The starting design is an antibody Fv that sits against a mostly helical face of the major pilus subunit operon regulatory protein of Escherichia coli.

Target sequence: MSEYMKNEILEFLNRHNGGKTAEIAEALAVTDYQARYYLLLLEKEGMVQRSPLRRGMATYWFLKGEMQAGQNCSSTT

Starting design: VH: QVQLQESGPGLVKPSETLSLTCTVSGFSLRYYFWHWVRQAPGKGLEWLGVIDDDEYKSYNTPFTSRLTISVDTSKNQFSLKLSSVTAADTAVYYCARGGLPGFPHWGQGTLVTVSS VL: EIVLTQSPDFQSVTPKEKVTITCRASQSVGTLLHWYQQKPDQSPKLLIKHASTLESGIPSRFSGSGSGTDFTLTINSLEAEDAATYYCQQSFTSSPTFGQGTKLEIK

The predicted pose of the binder on its target:
């Protein structure tokens, strides 16, 4: 079950070139808390990375090494 | 291996602010959820709130106006402040690490008494 | 908010008997329901995670079952050291609440 959810998140991030926790939660039909738990596990395992903390901005997640400037900023205004 | 230790004053006067710190050793705060839970004498466990190192947080609804949880990553600590306390806030306060598979790691707890 | 209601609140049980404690959630929590044991003056101890998975180091006489809204903790052949208060907890939401507790007394 845990591995299934991690793989679904990685597929989402691959298809969408990143995403916010809430977008991932909606797509996978899980709570925001559940999605964030798995994202933190994936980050610990070196599979994803989060955008730098910005005041007022939601955390944006990317596959490791695929973070792109602009995507983590422009999609949430 | 993970150790959590609560610290802070054991006696707080009514209307003042209860302030506690949980010191985490053996692991970084990164990648995990960190919780505060309390237990009034003779009563059950009451979850208070959660925080992570990126300041994602959620508070139990009755406490949203009085409770602040914060993190200090440089000291590997997270903290609780509960304002405007009354005798009803007398409890053992626990810090814990946990997530979707439950809370496997708890501090030993610290009693805080609210009394004049 | 998800409310967890345990039954019974209290039970006095003879050693070697089978004990069943229930937890009912006010809405579905899937299998994100966990069980804790707490002895006097001690921190809670995780027994069962994900409704039915035994935590490492917990005796096999403990088991859990259920999904959705109805969950059961079972102690097969109760031992004297099992006298404690037992709590269920959900982790489905960002407010991982506890049930009110079930106190077991050995007699």
């Amino acid at each position: 079950m845990s591995e299934y959810m991690k793989n679904e998140i990685l597929e989402f991030l691959n298809r969408h070139n990143g995403g916010k926790t809430a977008e991932i939660a909606e797509a996978l039909a899980v709570t925001d808390y559940q999605a964030r738990y798995y994202l933190l596990l994936l980050e610990k395992e070196g599979m994803v990375q989060r955008s730098p903390l910005r005041r007022g901005m939601a955390t944006y997640w990317f596959l490791k090494g695929e973070m792109q400037a602009g995507q983590n900023c422009s999609s949430t205004t | 291996q993970v150790q959590l230790q609560e610290s802070g004053p054991g006696l707080v006067k009514p209307s003042e602010t209860l302030s506690l710190t949980c010191t985490v050793s053996g692991f970084s705060l990164r990648y995990y959820f960190w919780h505060w839970v309390r237990q009034a004498p003779g009563k059950g466990l009451e979850w208070l709130g959660v925080i992570d190192d990126d300041e994602y947080k959620s508070y139990n609804t009755p406490f949203t106006s009085r409770l602040t949880i914060s993190v200090d990553t440089s000291k590997n600590q997270f903290s609780l402040k509960l304002s405007s306390v009354t005798a009803a806030d007398t409890a053992v306060y626990y810090c814990a690490r946990g997530g979707l598979p439950g809370f496997p790691h708890w501090g030993q707890g610290t009693l805080v008494t609210v009394s004049s | 908010e998800i409310v967890l209601t345990q039954s019974p609140d209290f039970q006095s049980v003879t050693p070697k008997e089978k004990v069943t404690i229930t937890c009912r959630a006010s809405q579905s929590v899937g299998t994100l329901l966990h069980w804790y044991q707490q002895k006097p003056d001690q921190s809670p101890k995780l027994l069962i995670k994900h409704a039915s998975t035994l935590e490492s180091g917990i005796p096999s006489r403990f088991s859990g079952s259920g999904s959705g809204t109805d969950f059961t903790l079972t102690i097969n052949s109760l031992e004297a050291e099992d006298a404690a208060t037992y709590y269920c907890q959900q982790s489905f939401t960002s407010s991982p609440t506890f049930g009110q507790g079930t106190k077991l007394e050995i007699k």

Numbering runs sequentially along each chain. Antibody residues are marked VH or VL, and all others belong to the target. The structures and effects described here are computed predictions, untested by experiment.

At the centre, VH Phe33 and VH Leu100 lie against the target helix bearing Tyr33 and Tyr37. Acidic residues of CDR-H2 pair with target Arg36 and Arg50, CDR-H1 meets Glu43 and Lys44, and VL covers target Thr31, Tyr33 and Gln34. Each variant is built on and compared with the best design so far, called the parent sequence.

## Variant 1: VH 56

VH Tyr56Asp replaces a ring that rests against target Tyr33 and Arg36. With this swap, predicted binding comes out far weaker than for the parent sequence. No reliable bound arrangement emerges, and the swap is dropped. An acid might seem a good partner for Arg36, but it probably cannot replace the ring's broad packing surface.

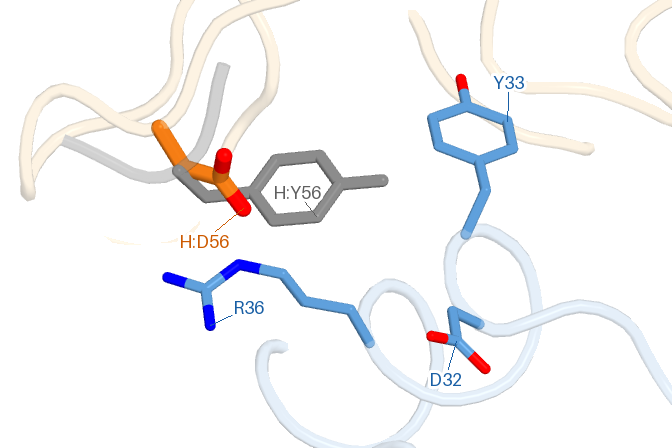
VH Tyr56Asp near target Asp32, Tyr33 and Arg36, with the old side chain gray, the new one orange and the target residues blue. Throughout, dashed lines are the polar contacts of just the one model drawn; the text goes by what most predictions agree on, which may be fewer bonds.

## Variant 2: VH 31, VL 32 and 93

The swaps are VH Tyr31Gln, against target Glu43 and Lys44; VL Leu32Asp, against Gln34; and VL Thr93Trp, at the edge of Tyr33. Under these changes, predicted affinity goes down sharply, so the parent sequence stays. The antibody cannot be placed with confidence. Lost packing or the bulk of tryptophan could be responsible.

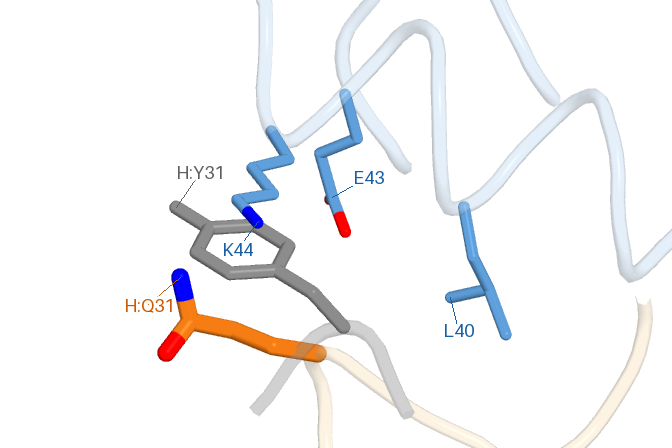
VH Tyr31Gln with target Leu40, Glu43 and Lys44.

## Variant 3: VH 52, VL 92 and 94

VH Asp52Glu lengthens an acid paired with target Arg36. VL Phe92Tyr alters a residue whose backbone hydrogen-bonds to Thr31 and Gln34, and VL Ser94Ala one that lies against Tyr33. Should these swaps be made, recognition of the target is expected to improve, and this becomes the parent sequence.

VH Glu52 bridges both Arg36 and Arg50 and touches Leu40. Nearby, VH Asp53 gains Arg36 and VH Glu55 meets Leu53, while VH Asp54 releases both arginines. The VL contacts persist. Glutamate's longer reach is a plausible explanation, though no swap is tested alone.

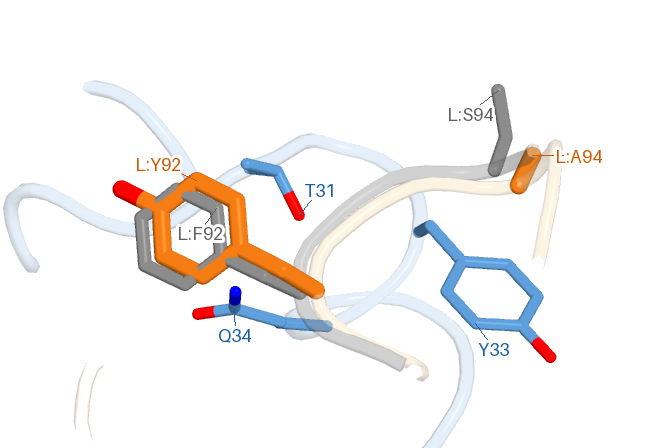
VL Phe92Tyr and VL Ser94Ala with target Thr31, Tyr33 and Gln34.

## Variant 4: VH 31, 33 and 52

VH Tyr31Asp changes the ring beside Glu43 and Lys44, VH Phe33Met the ring among Tyr33, Arg36, Tyr37 and Leu40, and VH Glu52Gln the acid bridging both arginines. What this variant does to modelled binding is reduce it greatly, and it is discarded. There is no dependable structure to inspect, but giving up two rings and a paired charge probably removes too much support.

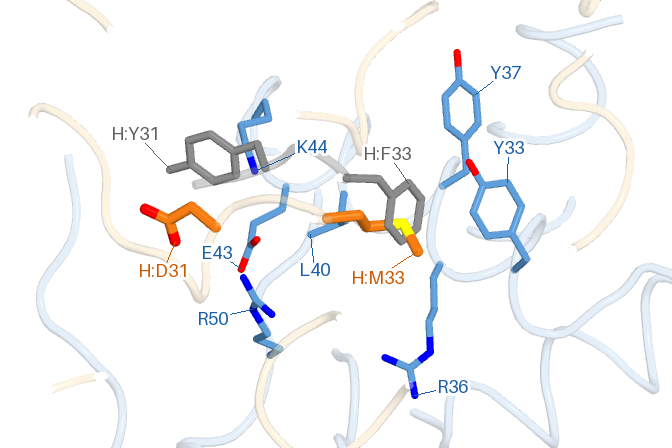
VH Phe33Met and VH Tyr31Asp with target Tyr33, Arg36, Tyr37, Leu40, Glu43 and Lys44.

## Variant 5: VH 29

VH Leu29Ile alters a residue with no lasting target contact. The predicted binding outlook is negative, so leucine stays. Isoleucine makes no lasting contact either, leaving the loss unexplained by the interface. Its different branching may disturb the shape of CDR-H1.

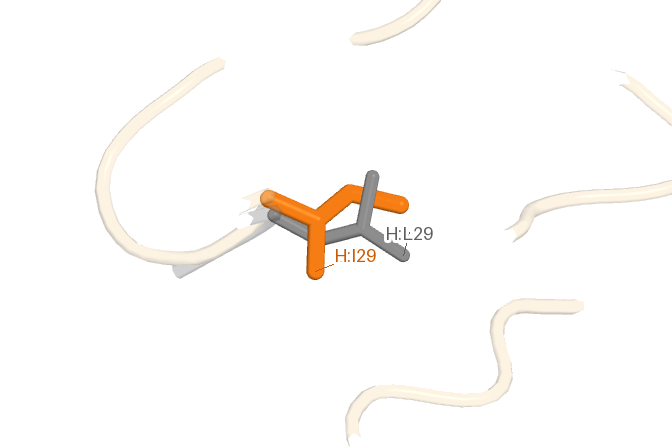
VH Leu29Ile, with no target residue near enough to draw.

## Variant 6: VH 30 and 100, VL 92

VH Arg30Lys changes the salt-bridge partner of Glu43, and VH Leu100Ile a side chain nestled among Tyr33, Gln34, Tyr37 and Tyr38. VL Tyr92Lys changes the residue bonded to Thr31 and Gln34. After these swaps, computed affinity is lower, and none is kept.

The Glu43 bridge disappears, VH Ile100 misses Tyr38, and VL Lys92 loses the Gln34 bond. Several neighbouring contacts shift too, so the cost may be shared.

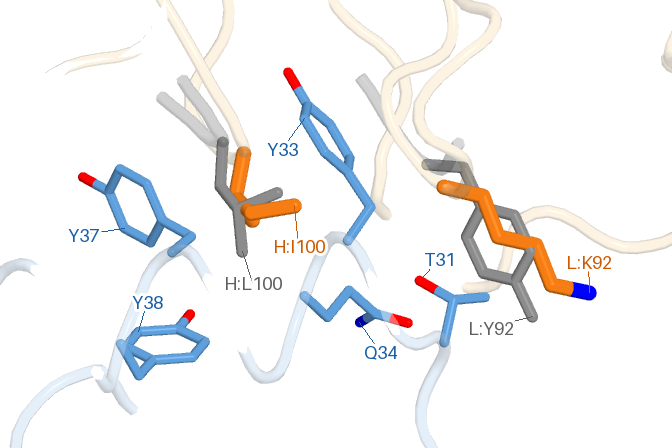
VH Leu100Ile and VL Tyr92Lys with target Thr31, Tyr33, Gln34, Tyr37 and Tyr38.

## Variant 7: VH 52, 56 and 101

VH Glu52Asp shortens the acid reaching Arg36, Arg50 and Leu40. VH Tyr56Asp removes the ring on Tyr33 and Arg36, and VH Pro101Gly the ring on Tyr37. With these swaps, predicted binding comes out much weaker, and the parent sequence stands.

Both new aspartates pair with Arg36, and VH Asp54 regains both arginines, but VH Gly101 only grazes Tyr37. The new salt bridges apparently do not repay the lost packing, perhaps because charged groups must shed water to pair.

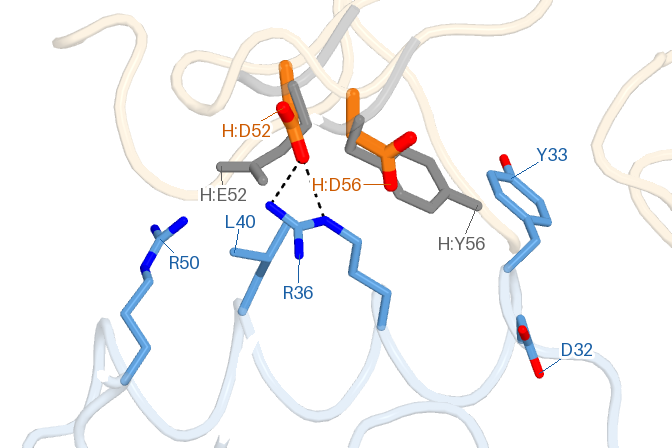
VH Glu52Asp and VH Tyr56Asp with target Tyr33, Arg36, Leu40 and Arg50.

## Variant 8: VH 31, 33 and 100

VH Tyr31Phe removes a hydroxyl near Glu43 and Lys44, while VH Phe33Met and VH Leu100Phe alter the two central residues on target Tyr33 and Tyr37. Under these swaps, modelled affinity falls steeply, and they are set aside. No convincing complex forms in the model. All three replacements are hydrophobic, which suggests that shape matters here as well as greasiness.

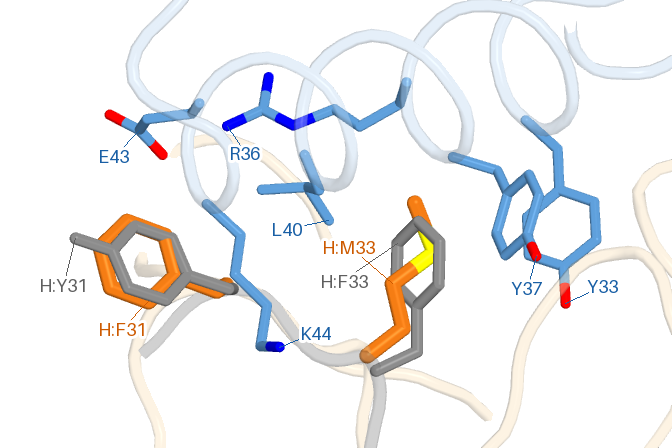
VH Phe33Met and VH Tyr31Phe with target Tyr33, Arg36, Tyr37, Leu40, Glu43 and Lys44.

## Variant 9: VH 55 and 101, VL 94

VH Glu55Gly, VH Pro101Gly and VL Ala94Gly remove side chains lying on Leu53 and Arg55, on Tyr37, and on Tyr33, respectively. Should all three be made, recognition is predicted to deteriorate, so the parent sequence is retained.

Neither VH glycine holds a steady contact, and VL Gly94 merely brushes Tyr33. VH Asp54 takes over both arginines from VH Asp53. Less contact surface and floppier loops are likely causes.

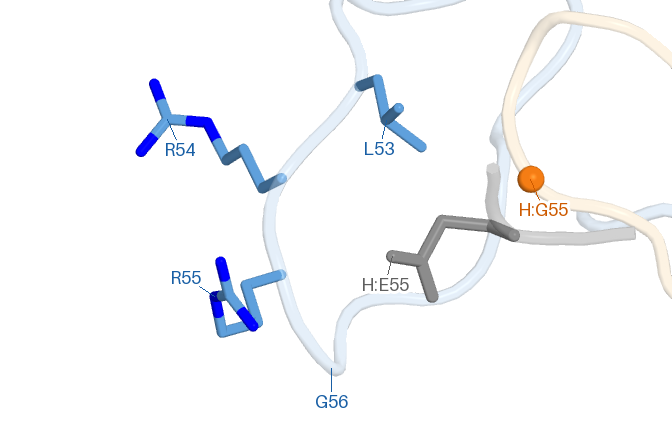
VH Glu55Gly with target Leu53, Arg54, Arg55 and Gly56.

## Variant 10: VH 31 and 100, VL 94

This variant combines VH Tyr31Asp, beside Glu43 and Lys44; VH Leu100Asn, among the target's tyrosines; and VL Ala94Leu, against Tyr33. Its effect on predicted binding is a large reduction, and it goes no further. The antibody's placement becomes uncertain. A polar amide may suit the aromatic patch poorly, and the new acid may be repelled by Glu43.

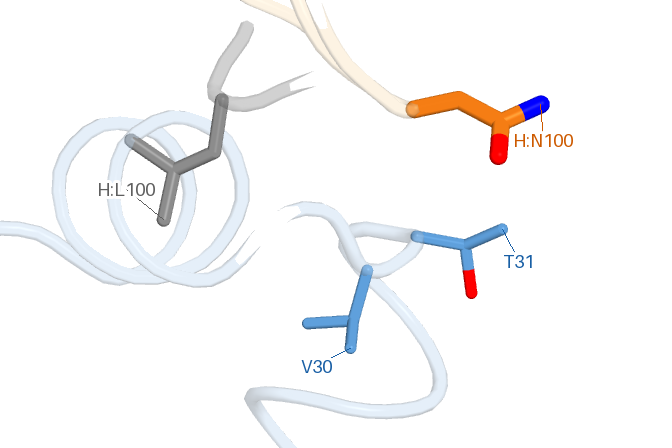
VH Leu100Asn with target Val30 and Thr31, the old binder superimposed on the new pose.

## Variant 11: VL 92

VL Tyr92Lys now comes alone, at the residue whose backbone bonds to Thr31 and Gln34. The computed binding outlook is neutral, and tyrosine stays. Lysine keeps the Thr31 bond and packing but loses Gln34. A position that works largely through its backbone can plausibly accept different side chains. The loss in variant 6 therefore more likely involves its VH swaps.

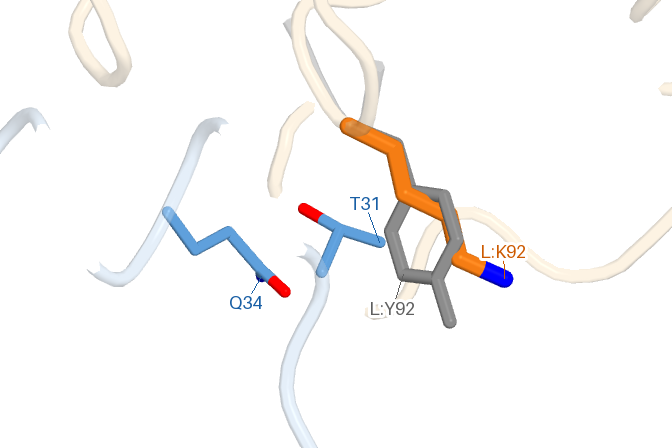
VL Tyr92Lys with target Thr31 and Gln34.

## Variant 12: VL 93

VL Thr93Asn changes a residue that only skims target Tyr33. After this swap, predicted affinity is higher, and asparagine enters the parent sequence. It lightly touches both Thr31 and Tyr33, too little to explain the gain. It may better suit the conformation of CDR-L3.

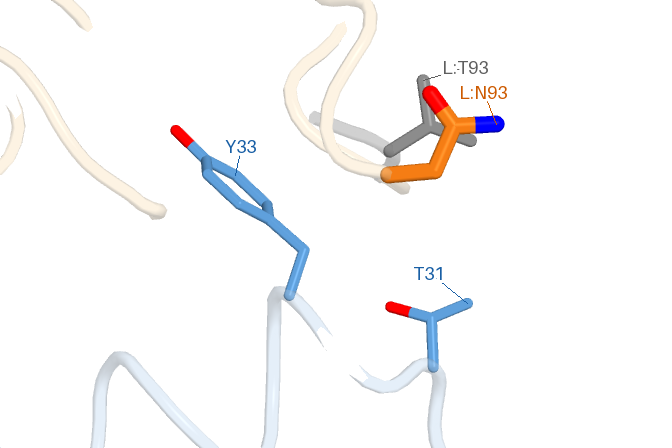
VL Thr93Asn with target Thr31 and Tyr33.

## Variant 13: VH 52 and 55, VL 91

VH Glu52Ile replaces the acid between the arginines, and VH Glu55Tyr one that touches Leu53 and bonds to the backbone of target Gly56. VL Ser91Val alters a marginal neighbour of Tyr33. With these swaps, modelled binding comes out far weaker, and the variant is dropped. No trustworthy pose results. Removing the charge that faces Arg36 and Arg50 is a reasonable suspect, though it is not isolated.

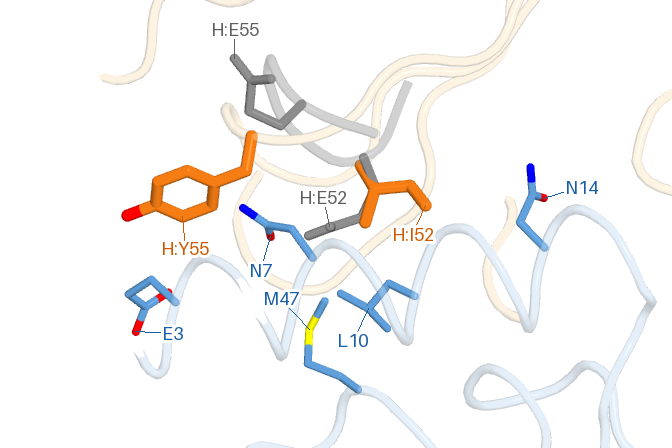
VH Glu52Ile and VH Glu55Tyr with target Glu3, Asn7, Leu10, Asn14 and Met47, the old binder overlaid on the new pose.

## Variant 14: VH 100

VH Leu100Phe puts a ring where leucine meets Tyr33, Gln34, Tyr37 and Tyr38. Under this swap, predicted affinity goes down a long way, and leucine is kept. Phenylalanine touches the same residues and adds a backbone hydrogen bond to Tyr33, but VL Leu32 loses Gln34. The rigid ring may fit poorly enough to displace its neighbours.

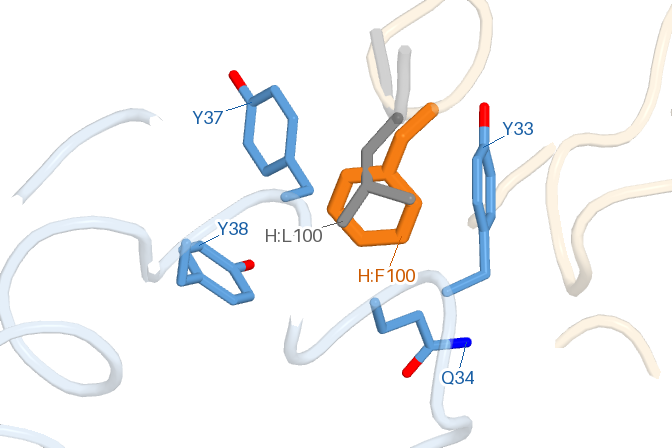
VH Leu100Phe with target Tyr33, Gln34, Tyr37 and Tyr38.

## Variant 15: VH 101

VH Pro101Tyr replaces the proline resting on Tyr37. Should it be made, recognition is expected to continue essentially unaltered, so the parent sequence stays. Tyrosine keeps that packing and hydrogen-bonds to Tyr38, while the VH Gly99 backbone bonds to Tyr33. VH Arg30 loses its bridge to Glu43, so gains and losses may cancel.

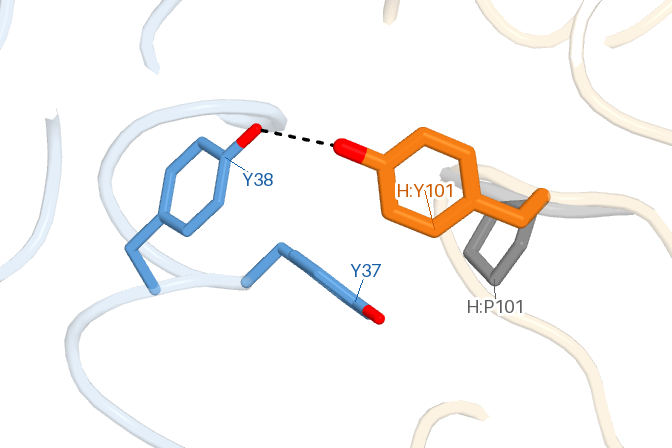
VH Pro101Tyr with target Tyr37 and Tyr38.

## Variant 16: VH 100

VH Leu100Trp brings a still larger ring to leucine's place among Gln34 and the tyrosines. What this does to computed binding is reduce it severely, and it is rejected. Tryptophan keeps leucine's partners, but VL Leu32 again leaves Gln34, and VH Arg30 leaves Glu43. Together, the two aromatic swaps suggest limited room here.

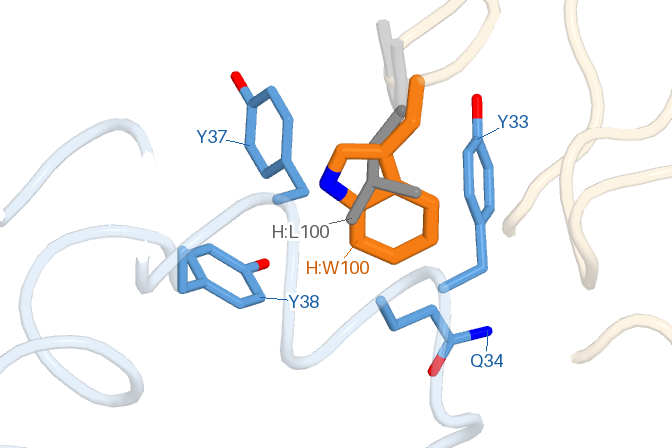
VH Leu100Trp with target Tyr33, Gln34, Tyr37 and Tyr38.

## Variant 17: VH 31, 55 and 101

The swaps are VH Tyr31His, against Glu43 and Lys44; VH Glu55Tyr, against Leu53 and the Gly56 backbone; and VH Pro101Glu, against Tyr37. The predicted binding outlook is slightly positive, and all three join the parent sequence.

VH His31 and VH Glu101 preserve the packing and add hydrogen bonds to Glu43 and Tyr37, respectively. VH Tyr55 keeps Leu53 without the Gly56 bond, and the VH Arg30 salt bridge is lost. The new bonds may narrowly outweigh these losses.

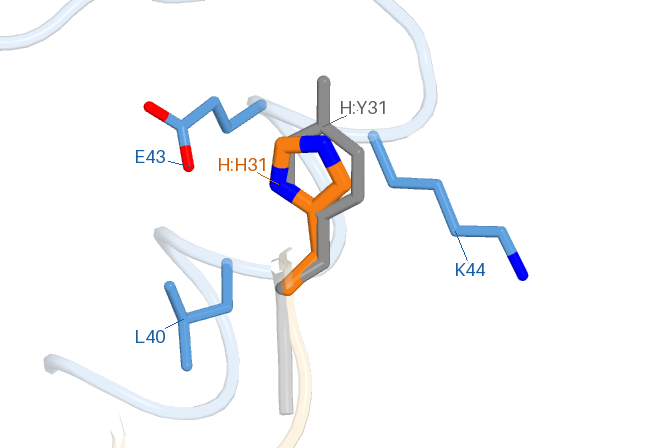
VH Tyr31His with target Leu40, Glu43 and Lys44.

## Variant 18: VH 27 and 99, VL 93

Three lightly contacting residues change: VH Phe27Asp near Lys44, VH Gly99Leu near Tyr33 and Tyr37, and VL Asn93Ser near Thr31 and Tyr33. After these swaps, modelled affinity is much lower, and none is retained.

VH Leu99 presses on both tyrosines, but VH Phe33 loses target Tyr33, and VH Glu52 and VH Asp53 both lose Arg36. The added bulk may wedge the centre apart, although the other swaps could also unsettle their loops.

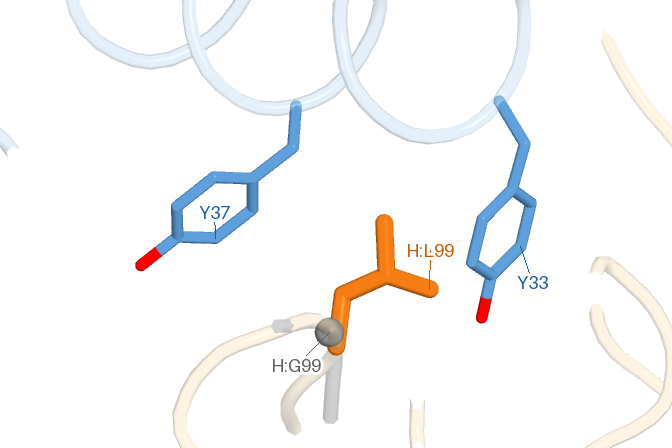
VH Gly99Leu with target Tyr33 and Tyr37.

## Variant 19: VH 56

VH Tyr56Phe removes the hydroxyl from a ring now resting on Arg36. With this swap, predicted binding comes out about equal to the parent sequence, which is kept. Phenylalanine lies against both Tyr33 and Arg36. Elsewhere, VH Arg30 regains Glu43 and VH Tyr55 bonds to the target backbone, while VH Tyr32 loses packing against Lys44. Set beside variant 1, this suggests that the ring matters more than its hydroxyl.

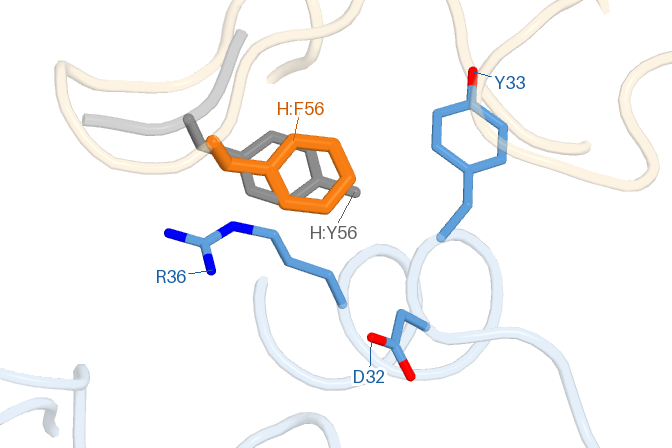
VH Tyr56Phe with target Asp32, Tyr33 and Arg36.

## The resulting design

The best design is variant 17, predicted to bind far better than the start, with a confidently modelled interface. It carries Tyr31His, Asp52Glu, Glu55Tyr and Pro101Glu in VH, and Phe92Tyr, Thr93Asn and Ser94Ala in VL.

Final design: VH: QVQLQESGPGLVKPSETLSLTCTVSGFSLRHYFWHWVRQAPGKGLEWLGVIEDDYYKSYNTPFTSRLTISVDTSKNQFSLKLSSVTAADTAVYYCARGGLEGFPHWGQGTLVTVSS VL: EIVLTQSPDFQSVTPKEKVTITCRASQSVGTLLHWYQQKPDQSPKLLIKHASTLESGIPSRFSGSGSGTDFTLTINSLEAEDAATYYCQQSYNASPTFGQGTKLEIK

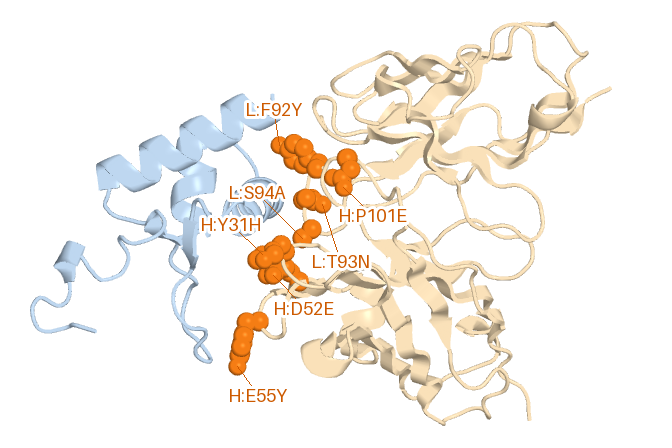
The whole final complex, with the target pale blue, the binder pale orange and side chains that differ from the start as orange spheres.

## What this target wants

The predictions favor a closely fitted hydrophobic centre on the target's tyrosine-rich helix: leucine at VH 100, an aromatic ring at VH 56, and probably phenylalanine at VH 33, which is only changed alongside other residues. Beside it, they favor acids at VH 52 and 53 facing target Arg36 and Arg50, with glutamate at VH 52 reaching both.

The rim appears more flexible. VH 31, 55 and 101 suit side chains that preserve packing against Glu43 and Lys44, Leu53, and Tyr37, respectively, with hydrogen bonds a possible bonus. VH Tyr32 supplies a bond to Lys44. VL 92 holds Thr31 through its backbone and tolerates lysine, VL 93 prefers asparagine to threonine, and a small alanine at VL 94 suffices against Tyr33.

The predictions disfavor large rings at VH 100, aspartate at VH 56 and isoleucine at VH 29. Less directly, the combined swaps argue against neutralizing VH 52, enlarging VH Gly99, or trimming contact residues to glycine.